Student: The residue that stands out at this site is a histidine, set in a strand among mostly greasy neighbors. The target is the I78 family peptidase inhibitor from Rhodospirillum rubrum, and the binder is a 94-residue minibinder. Here are the two starting chains.
Target: PPTVEAESLPIASPTACGAASLEDRVGGPLLPSGTPDPTDGPFLRLSDLPQPHRILVPGAFATEDFRPDRLNVHLDSLGRVARLTCG
Starting binder: SYEAHIDIDIPPKSERNRKLAMIIKKKLEELLKELEKKGLSIDEVKKIMKDGAKKYVREYPEAGVKMVFVQIKNLKTGEEDFFMLTEEEIKSGQ

This is the structural model for those sequences.
């Protein structure tokens, strides 16, 4: 039989870093403090984010380390949340 | 004091652009060190750092900086905030 490389760890669940609970914010801007809440549409603030987290700009390469409980907030070029991942 | 996470997007990823991003990042880190001595609020630090970022990026107009992202944490209070410069803001002169 083919050698099974240990996929020893399952891909981190979106609940492991809190991404699942924030999926409804994708597409909305990351807002700095002092900016009013938009009347329509999703948005995200740093205070909404669990720890640990990091914000990744377009083209950013994730570091060599993998942390299944770390929330990665990927921004697009306009500062909107493009996707949320654990790692 | 303040801790900062600074990301600068200069595509394409090359050694030249990496070094340039590090130069701008270092200037911003030096500015933050100067501001820590002044007992400023996070809002004041954020504004001065954003103005500094505009100045430093404009010193390299041919570099093609696409975004500057700065997340700041006040280690005494736990307050966090951020600013970003988009390509449009960099080009507008404002």
């Amino acid at each position: 039989p083919p050698t099974v490389e240990a996929e020893s760890l399952p891909i981190a669940s979106p609940t492991a870093c809190g991404a699942a609970s924030l999926e409804d914010r994708v597409g909305g801007p990351l807002l700095p403090s002092g900016t009013p809440d938009p009347t329509d549409g999703p948005f995200l603030r740093l205070s909404d984010l669990p720890q640990p987290h990091r914000i990744l700009v377009p083209g950013a390469f994730a570091t060599e380390d993998f942390r299944p409980d770390r929330l990665n907030v990927h921004l697009d070029s306009l500062g909107r949340v493009a996707r949320l991942t654990c790692g | 004091s303040y801790e900062a996470h600074i990301d600068i997007d200069i595509p394409p990823k090359s050694e030249r652009n990496r070094k340039l991003a590090m130069i701008i990042k270092k200037k911003l880190e030096e500015l933050l060190k100067e501001l820590e001595k002044k007992g400023l609020s996070i809002d004041e630090v954020k504004k001065i750092m954003k103005d500094g970022a505009k100045k430093y990026v404009r010193e390299y107009p041919e570099a093609g900086v696409k975004m500057v992202f700065v997340q700041i944490k006040n280690l005494k209070t736990g307050e966090e905030d951020f600013f970003m410069l988009t390509e449009e803001e960099i080009k507008s002169g404002q």

Tutor: That histidine is target H53. In the starting model, binder Q71 hydrogen-bonds to it. Nearby, binder F82 packs against target L30, L31, P32 and L46, while binder F69 covers L30, I55, V57 and L75. Binder M67 sits on V57 and S77, and binder D81 hydrogen-bonds to S33, including its backbone. The structures are models, and every effect on binding discussed here comes from a computed interface score, not from an experiment.

Student: Round one makes two substitutions on neighboring strand residues, E80S and F82L. Good or bad for binding?

Tutor: Neither good nor bad, by the prediction, so the template stays as it is. L82 still packs on target L30, P32 and L46 but gives up L31. S80 keeps only a slight contact with L46, where E80 also grazed Q51 and H53. Elsewhere, binder K46 gains a hydrogen bond to the backbone of S33. Perhaps leucine is greasy enough to hold most of this patch.

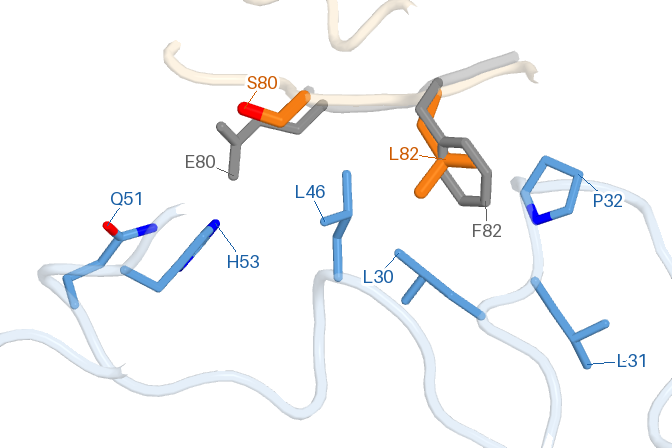
Close-up of F82L and E80S, with the old side chains gray, the new ones orange and target residues L30, L31, P32, L46, Q51 and H53 blue. In every panel, a dashed line is a polar contact in that particular model; the discussion ignores those that don't recur across predictions.

Student: Next, E3N on the first strand and L32F on the first helix. Does this variant bind the target more tightly than the template?

Tutor: No, predicted binding is essentially unchanged, and neither substitution is kept. Neither position has a steady target contact before or after, which fits the flat result. Some contacts do shift in the model: E80 now packs on L46 and hydrogen-bonds to H53, while Q71 loses its contacts with those same two residues and K13 leaves G59.

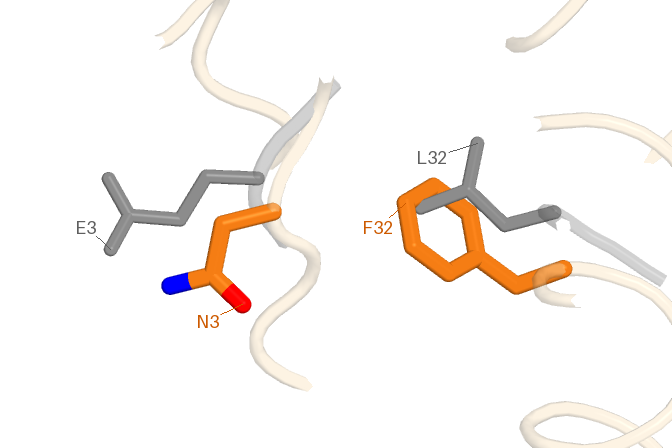
Close-up of E3N and L32F, where no target residue is close enough to be drawn.

Student: Round three combines H5K, D43N, F69L and F82W. Does that strengthen or weaken the complex?

Tutor: It weakens it, and the predicted drop is large, so the template is unchanged. The model gives no trustworthy placement for this variant, so there are no new contacts to read. What is at stake is clearer: F69 and F82 are the template's two big aromatic contacts with the target's greasy surface, and both change at once. The round can't say which of the four substitutions does the damage.

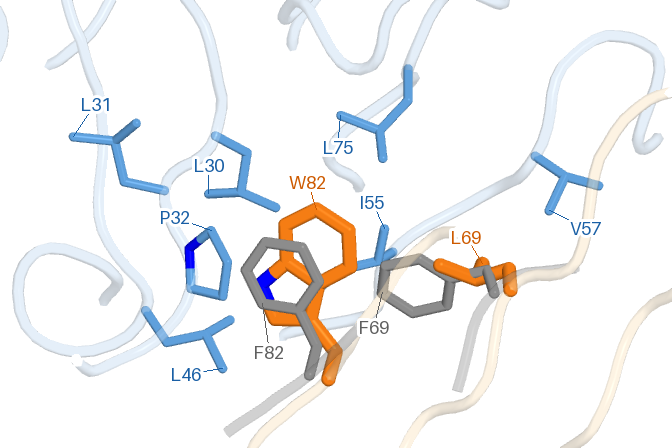
Close-up of F82W and F69L, with target residues L30, L31, P32, L46, I55, V57 and L75.

Student: Now D9T, D43E, K66L and F83V together. How does this set compare with the template?

Tutor: It probably outperforms it, and all four substitutions carry forward. D9 only packs on target P58; T9 does that and also hydrogen-bonds to P58's backbone. E43 and L66 come lightly against S33 and S77, while V83, like F83, has no steady contact. K46 gains a hydrogen bond to S33's backbone, T86 packs on L78, and E87 pairs backbone to backbone with S77. K13's packing on G59 and Q71's hydrogen bond to H53 disappear. The extra polar contacts may help, but credit can't be divided among the four.

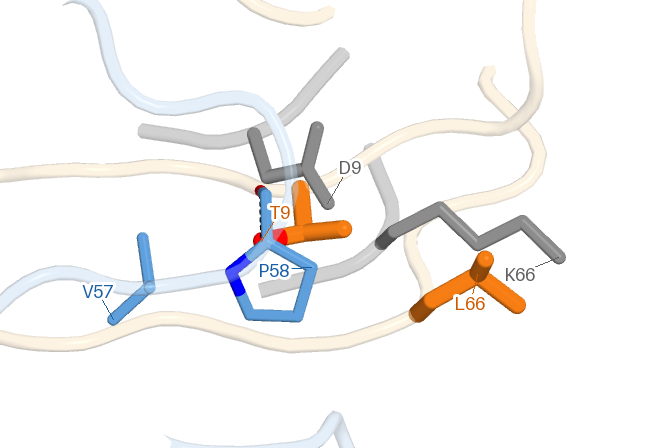
Close-up of D9T and K66L, with target residues V57 and P58.

Student: On that new template, what is the likely consequence of Q71P with F82M for target engagement?

Tutor: Probably stronger engagement, so both become part of the template. M82 touches the same four residues as F82: L30, L31, P32 and L46. P71 loses Q71's faint contacts with L46, H53 and I55. Meanwhile E80 gains a hydrogen bond to H53, and both E43 and K46 gain one to S33, though F69 lets go of L75. One inference is that E80 serves the histidine better than Q71 did, but this round alone can't separate the two substitutions.

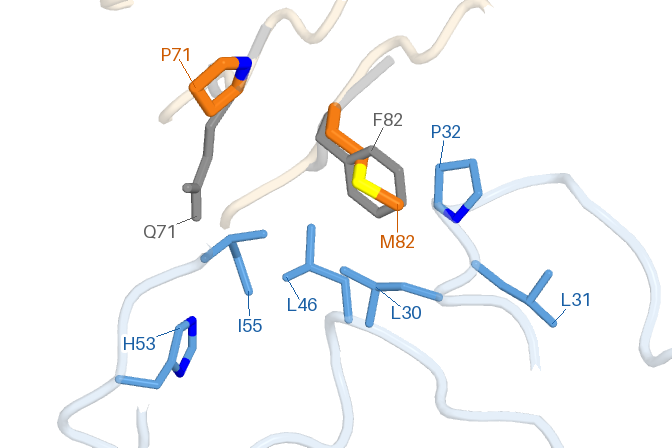
Close-up of F82M and Q71P, with target residues L30, L31, P32, L46, H53 and I55.

Student: Then K46R, M67I, D81G and M82A. Good or bad for binding?

Tutor: Bad, with a large predicted loss; none is kept. The variant has no reliable modelled placement, so its contacts can't be compared. All four positions touch the target in the template: K46 and D81 hydrogen-bond to S33, M67 packs on V57 and S77, and M82 covers the L30 to L46 patch. Glycine and alanine leave little side chain to do those jobs, a likely part of the problem, though the blame stays shared.

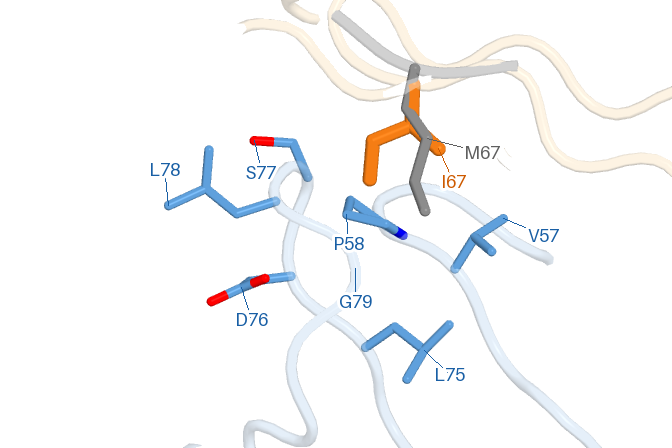
Close-up of M67I, laid onto the earlier design's pose, with target residues V57, P58, L75, D76, S77, L78 and G79.

Student: F69I comes alone. Does it make the binder hold the target more tightly?

Tutor: No; predicted binding is far weaker, and F69 stays. I69 still packs on V57 but loses I55. Other contacts go too: E43's hydrogen bond to S33, E80's packing on H53 and T86's packing on L78. As a single substitution, this points straight at position 69. The smaller, non-aromatic side chain probably covers too little of the greasy strand surface.

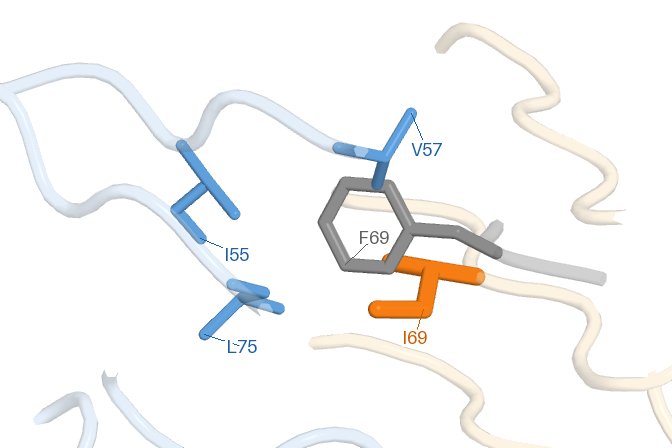
Close-up of F69I, with target residues I55, V57 and L75.

Student: What about M67H plus D81T? Does the pair strengthen or weaken the complex?

Tutor: It weakens it, again by a large predicted margin, and the template holds. The binder settles in a different pose, so this isn't a simple swap of contacts. H67 now packs on L46 and I55 and hydrogen-bonds to H53, rather than packing on V57 and S77. T81 has no steady contact, so D81's hydrogen bonds to S33 are gone. Losing that anchor may matter, but the two changes can't be told apart.

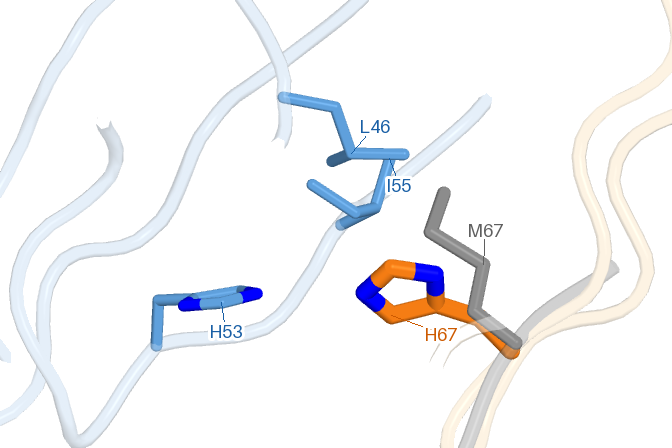
Close-up of M67H, with the old binder laid onto the new pose and target residues L46, H53 and I55.

Student: Round nine is M82F, which returns position 82 to its starting residue. How does it compare with the template?

Tutor: It probably outperforms it, so F82 is back in the template. Both side chains pack on L30, L31, P32 and L46, so the contact list doesn't explain the gain. An aromatic ring may simply suit this greasy patch better. There is a bonus lesson: the template now differs from the round-four design only by Q71P, and it is predicted to be better, so Q71P looks helpful in its own right.

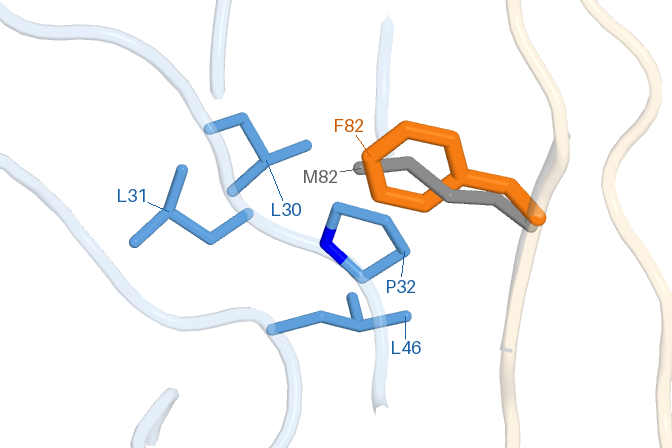
Close-up of M82F, with target residues L30, L31, P32 and L46.

Student: Now G52A, K54L, L66N and F82M. What is the probable consequence for engagement?

Tutor: Probably weaker engagement, and nothing is kept. Positions 52 and 54 have no steady target contact either way, and N66 grazes S77 just as L66 does. M82 again reaches the same four residues as F82. The contacts are silent, but the loss agrees with round nine's preference for phenylalanine over methionine.

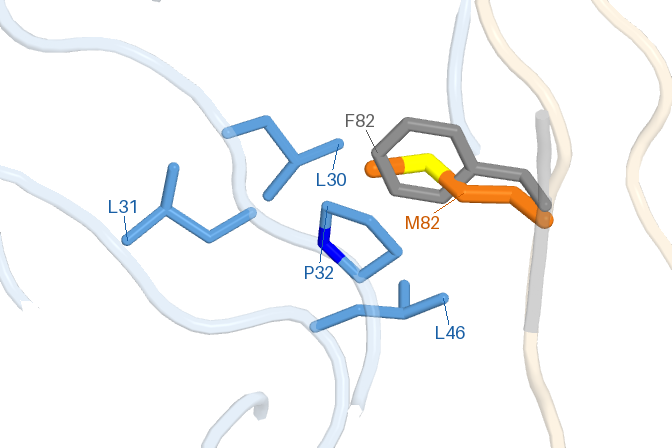
Close-up of F82M, with target residues L30, L31, P32 and L46.

Student: K46I, on the second helix, is a single substitution. Good or bad for binding?

Tutor: Bad, the prediction says, so K46 stays. K46 hydrogen-bonds to S33 and to its backbone; I46 has no steady contact. F69 picks up L30, but that doesn't make up for it. The likely reason is simple: isoleucine's side chain can't hydrogen-bond to the serine.

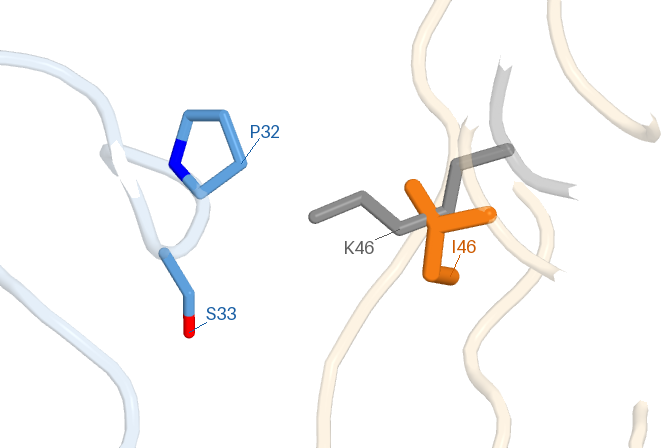
Close-up of K46I, with target residues P32 and S33.

Student: Next come K46S, L66F, E80D and E88D. Does this version bind more tightly than the template?

Tutor: No; binding is predicted to be weaker, and the template stands. S46 loses the contacts with S33, and D81 stops packing there. D80 only grazes L46, without E80's hydrogen bonds to Q51 and H53, perhaps because aspartate is shorter. New packing of F66 on S77, D88 on L78 and M67 on P58 doesn't rescue the set.

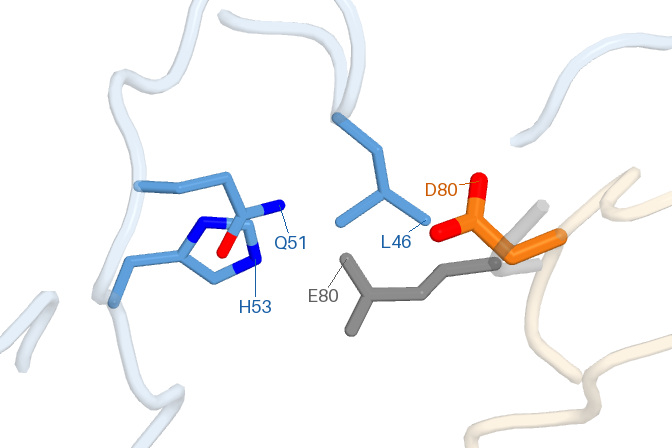
Close-up of E80D, with target residues L46, Q51 and H53.

Student: K46E comes with F69W. Does the pair strengthen or weaken the complex?

Tutor: It weakens it, in the prediction, and neither is adopted. W69 actually packs on more of the target, adding L30 and L75 to I55 and V57. But E46 has no steady contact with S33, and E80 loses its hydrogen bond to Q51. More greasy contact evidently doesn't offset the rest, though tryptophan's own effect remains unknown.

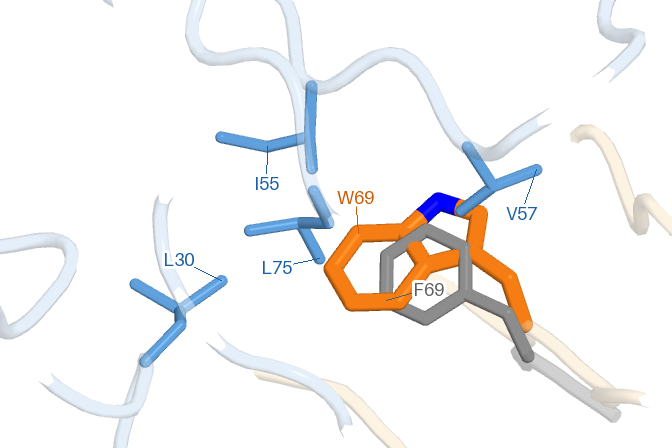
Close-up of F69W, with target residues L30, I55, V57 and L75.

Student: F82E puts a charge at position 82. How does it compare with the template?

Tutor: It probably underperforms it by a wide margin, so F82 remains. E82 still packs on L30, P32 and L46 but loses L31, and K46 drops its hydrogen bond to S33's backbone. F69 and M84 both gain packing on L30, to no avail. A negative charge is probably a poor match for such a greasy patch, and here no other substitution shares the blame.

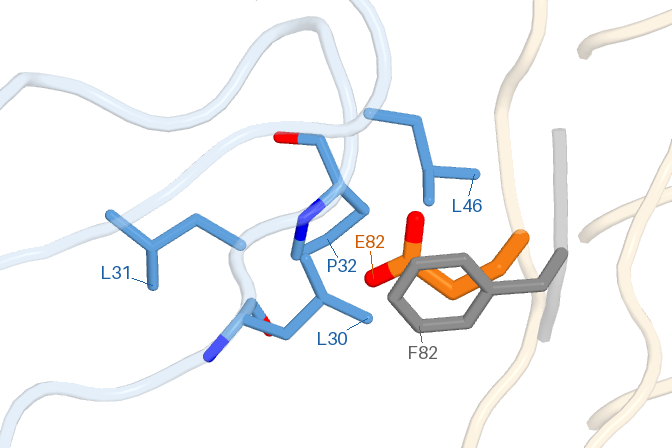
Close-up of F82E, with target residues L30, L31, P32 and L46.

Student: Then D7F on the first strand and L66M on the second. What happens to engagement?

Tutor: Probably no change, and the template keeps D7 and L66. F7 grazes V57 just as D7 does, while M66 packs on S77 more firmly than L66. That extra contact brings no predicted gain, which suggests both positions lie at the edge of what matters.

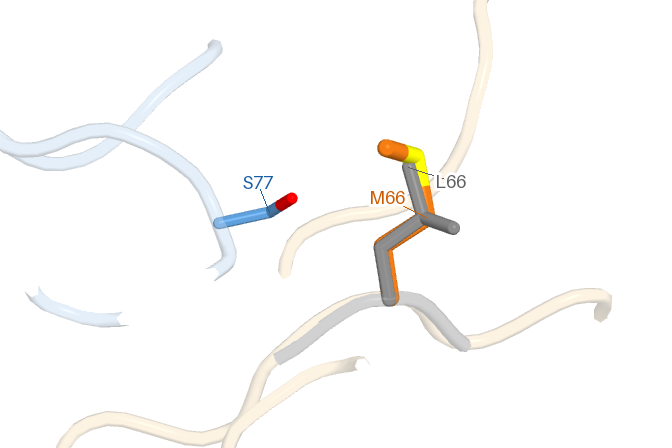
Close-up of L66M, with target residue S77.

Student: F69Y, E80I, E87R and E88Q go in together. Good or bad for binding?

Tutor: Bad, and predicted to be much worse; none is kept. I80 still packs on L46 but can't replace E80's hydrogen bonds to Q51 and H53. R87 keeps the backbone pairing with S77 but loses an additional hydrogen bond to it. Y69 and Q88 keep the old contacts. The lost polar contacts are a plausible cause, but the share of each substitution is unknown.

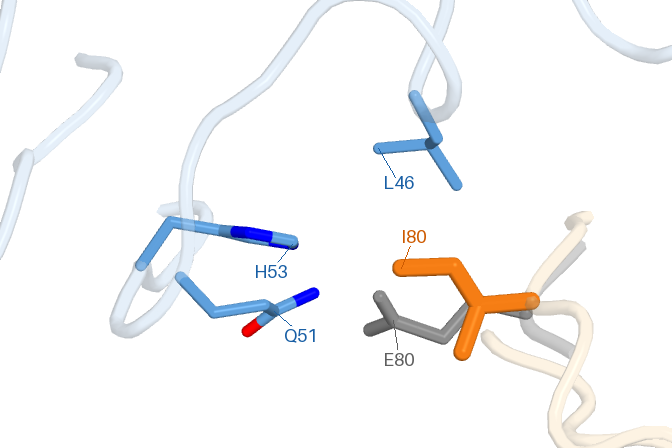
Close-up of E80I, with target residues L46, Q51 and H53.

Student: And E80Y with E88F: does that variant bind more tightly than the template?

Tutor: No; predicted binding is far weaker, so the template stands. Y80 packs on both L46 and H53, yet the hydrogen bonds to Q51 and H53 are gone. F88 loses E88's slight contact with L78. Touching the histidine seems not to be enough without the polar contacts, though E88F may contribute.

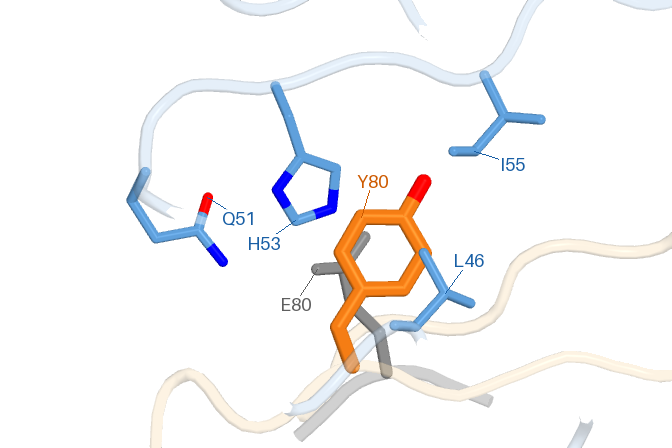
Close-up of E80Y, with target residues L46, Q51, H53 and I55.

Student: So which design comes out on top?

Tutor: The round-nine template, predicted to be far better than the start. It carries D9T, D43E, K66L, Q71P and F83V, with F82 as it was at the beginning.
Best design: SYEAHIDITIPPKSERNRKLAMIIKKKLEELLKELEKKGLSIEEVKKIMKDGAKKYVREYPEAGVLMVFVPIKNLKTGEEDFVMLTEEEIKSGQ

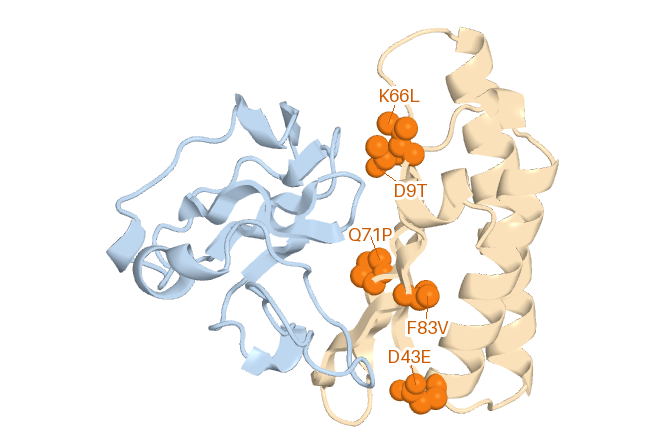
The whole final complex, with the target pale blue, the binder pale orange and the side chains that differ from the start shown as orange spheres.

Student: What, then, does this target want from a binder?

Tutor: The predictions favor phenylalanine at 82, over target L30, L31, P32 and L46. Methionine is second best there, and a charge is to be avoided. They also favor phenylalanine at 69, against I55 and V57: isoleucine alone costs a great deal, while leucine, tryptophan and tyrosine were tried only in losing combinations.

Around that greasy core, polar partners matter. Lysine at 46 suits S33, and isoleucine fails there on its own; arginine, serine and glutamate appear only in mixed sets that lose. Glutamate at 80 suits H53 and Q51 in the improved template, where aspartate, isoleucine and tyrosine all sit in weaker sets. Serine at 80 was neutral in the original template, before those hydrogen bonds had formed.

M67 and D81 look worth keeping, but neither was tested alone. Proline at 71 is favored, while threonine at 9 is promising but came with three other changes. Above all, avoid trading a polar contact with S33 or H53 for more greasy surface: in these predictions, extra packing never made up for that loss.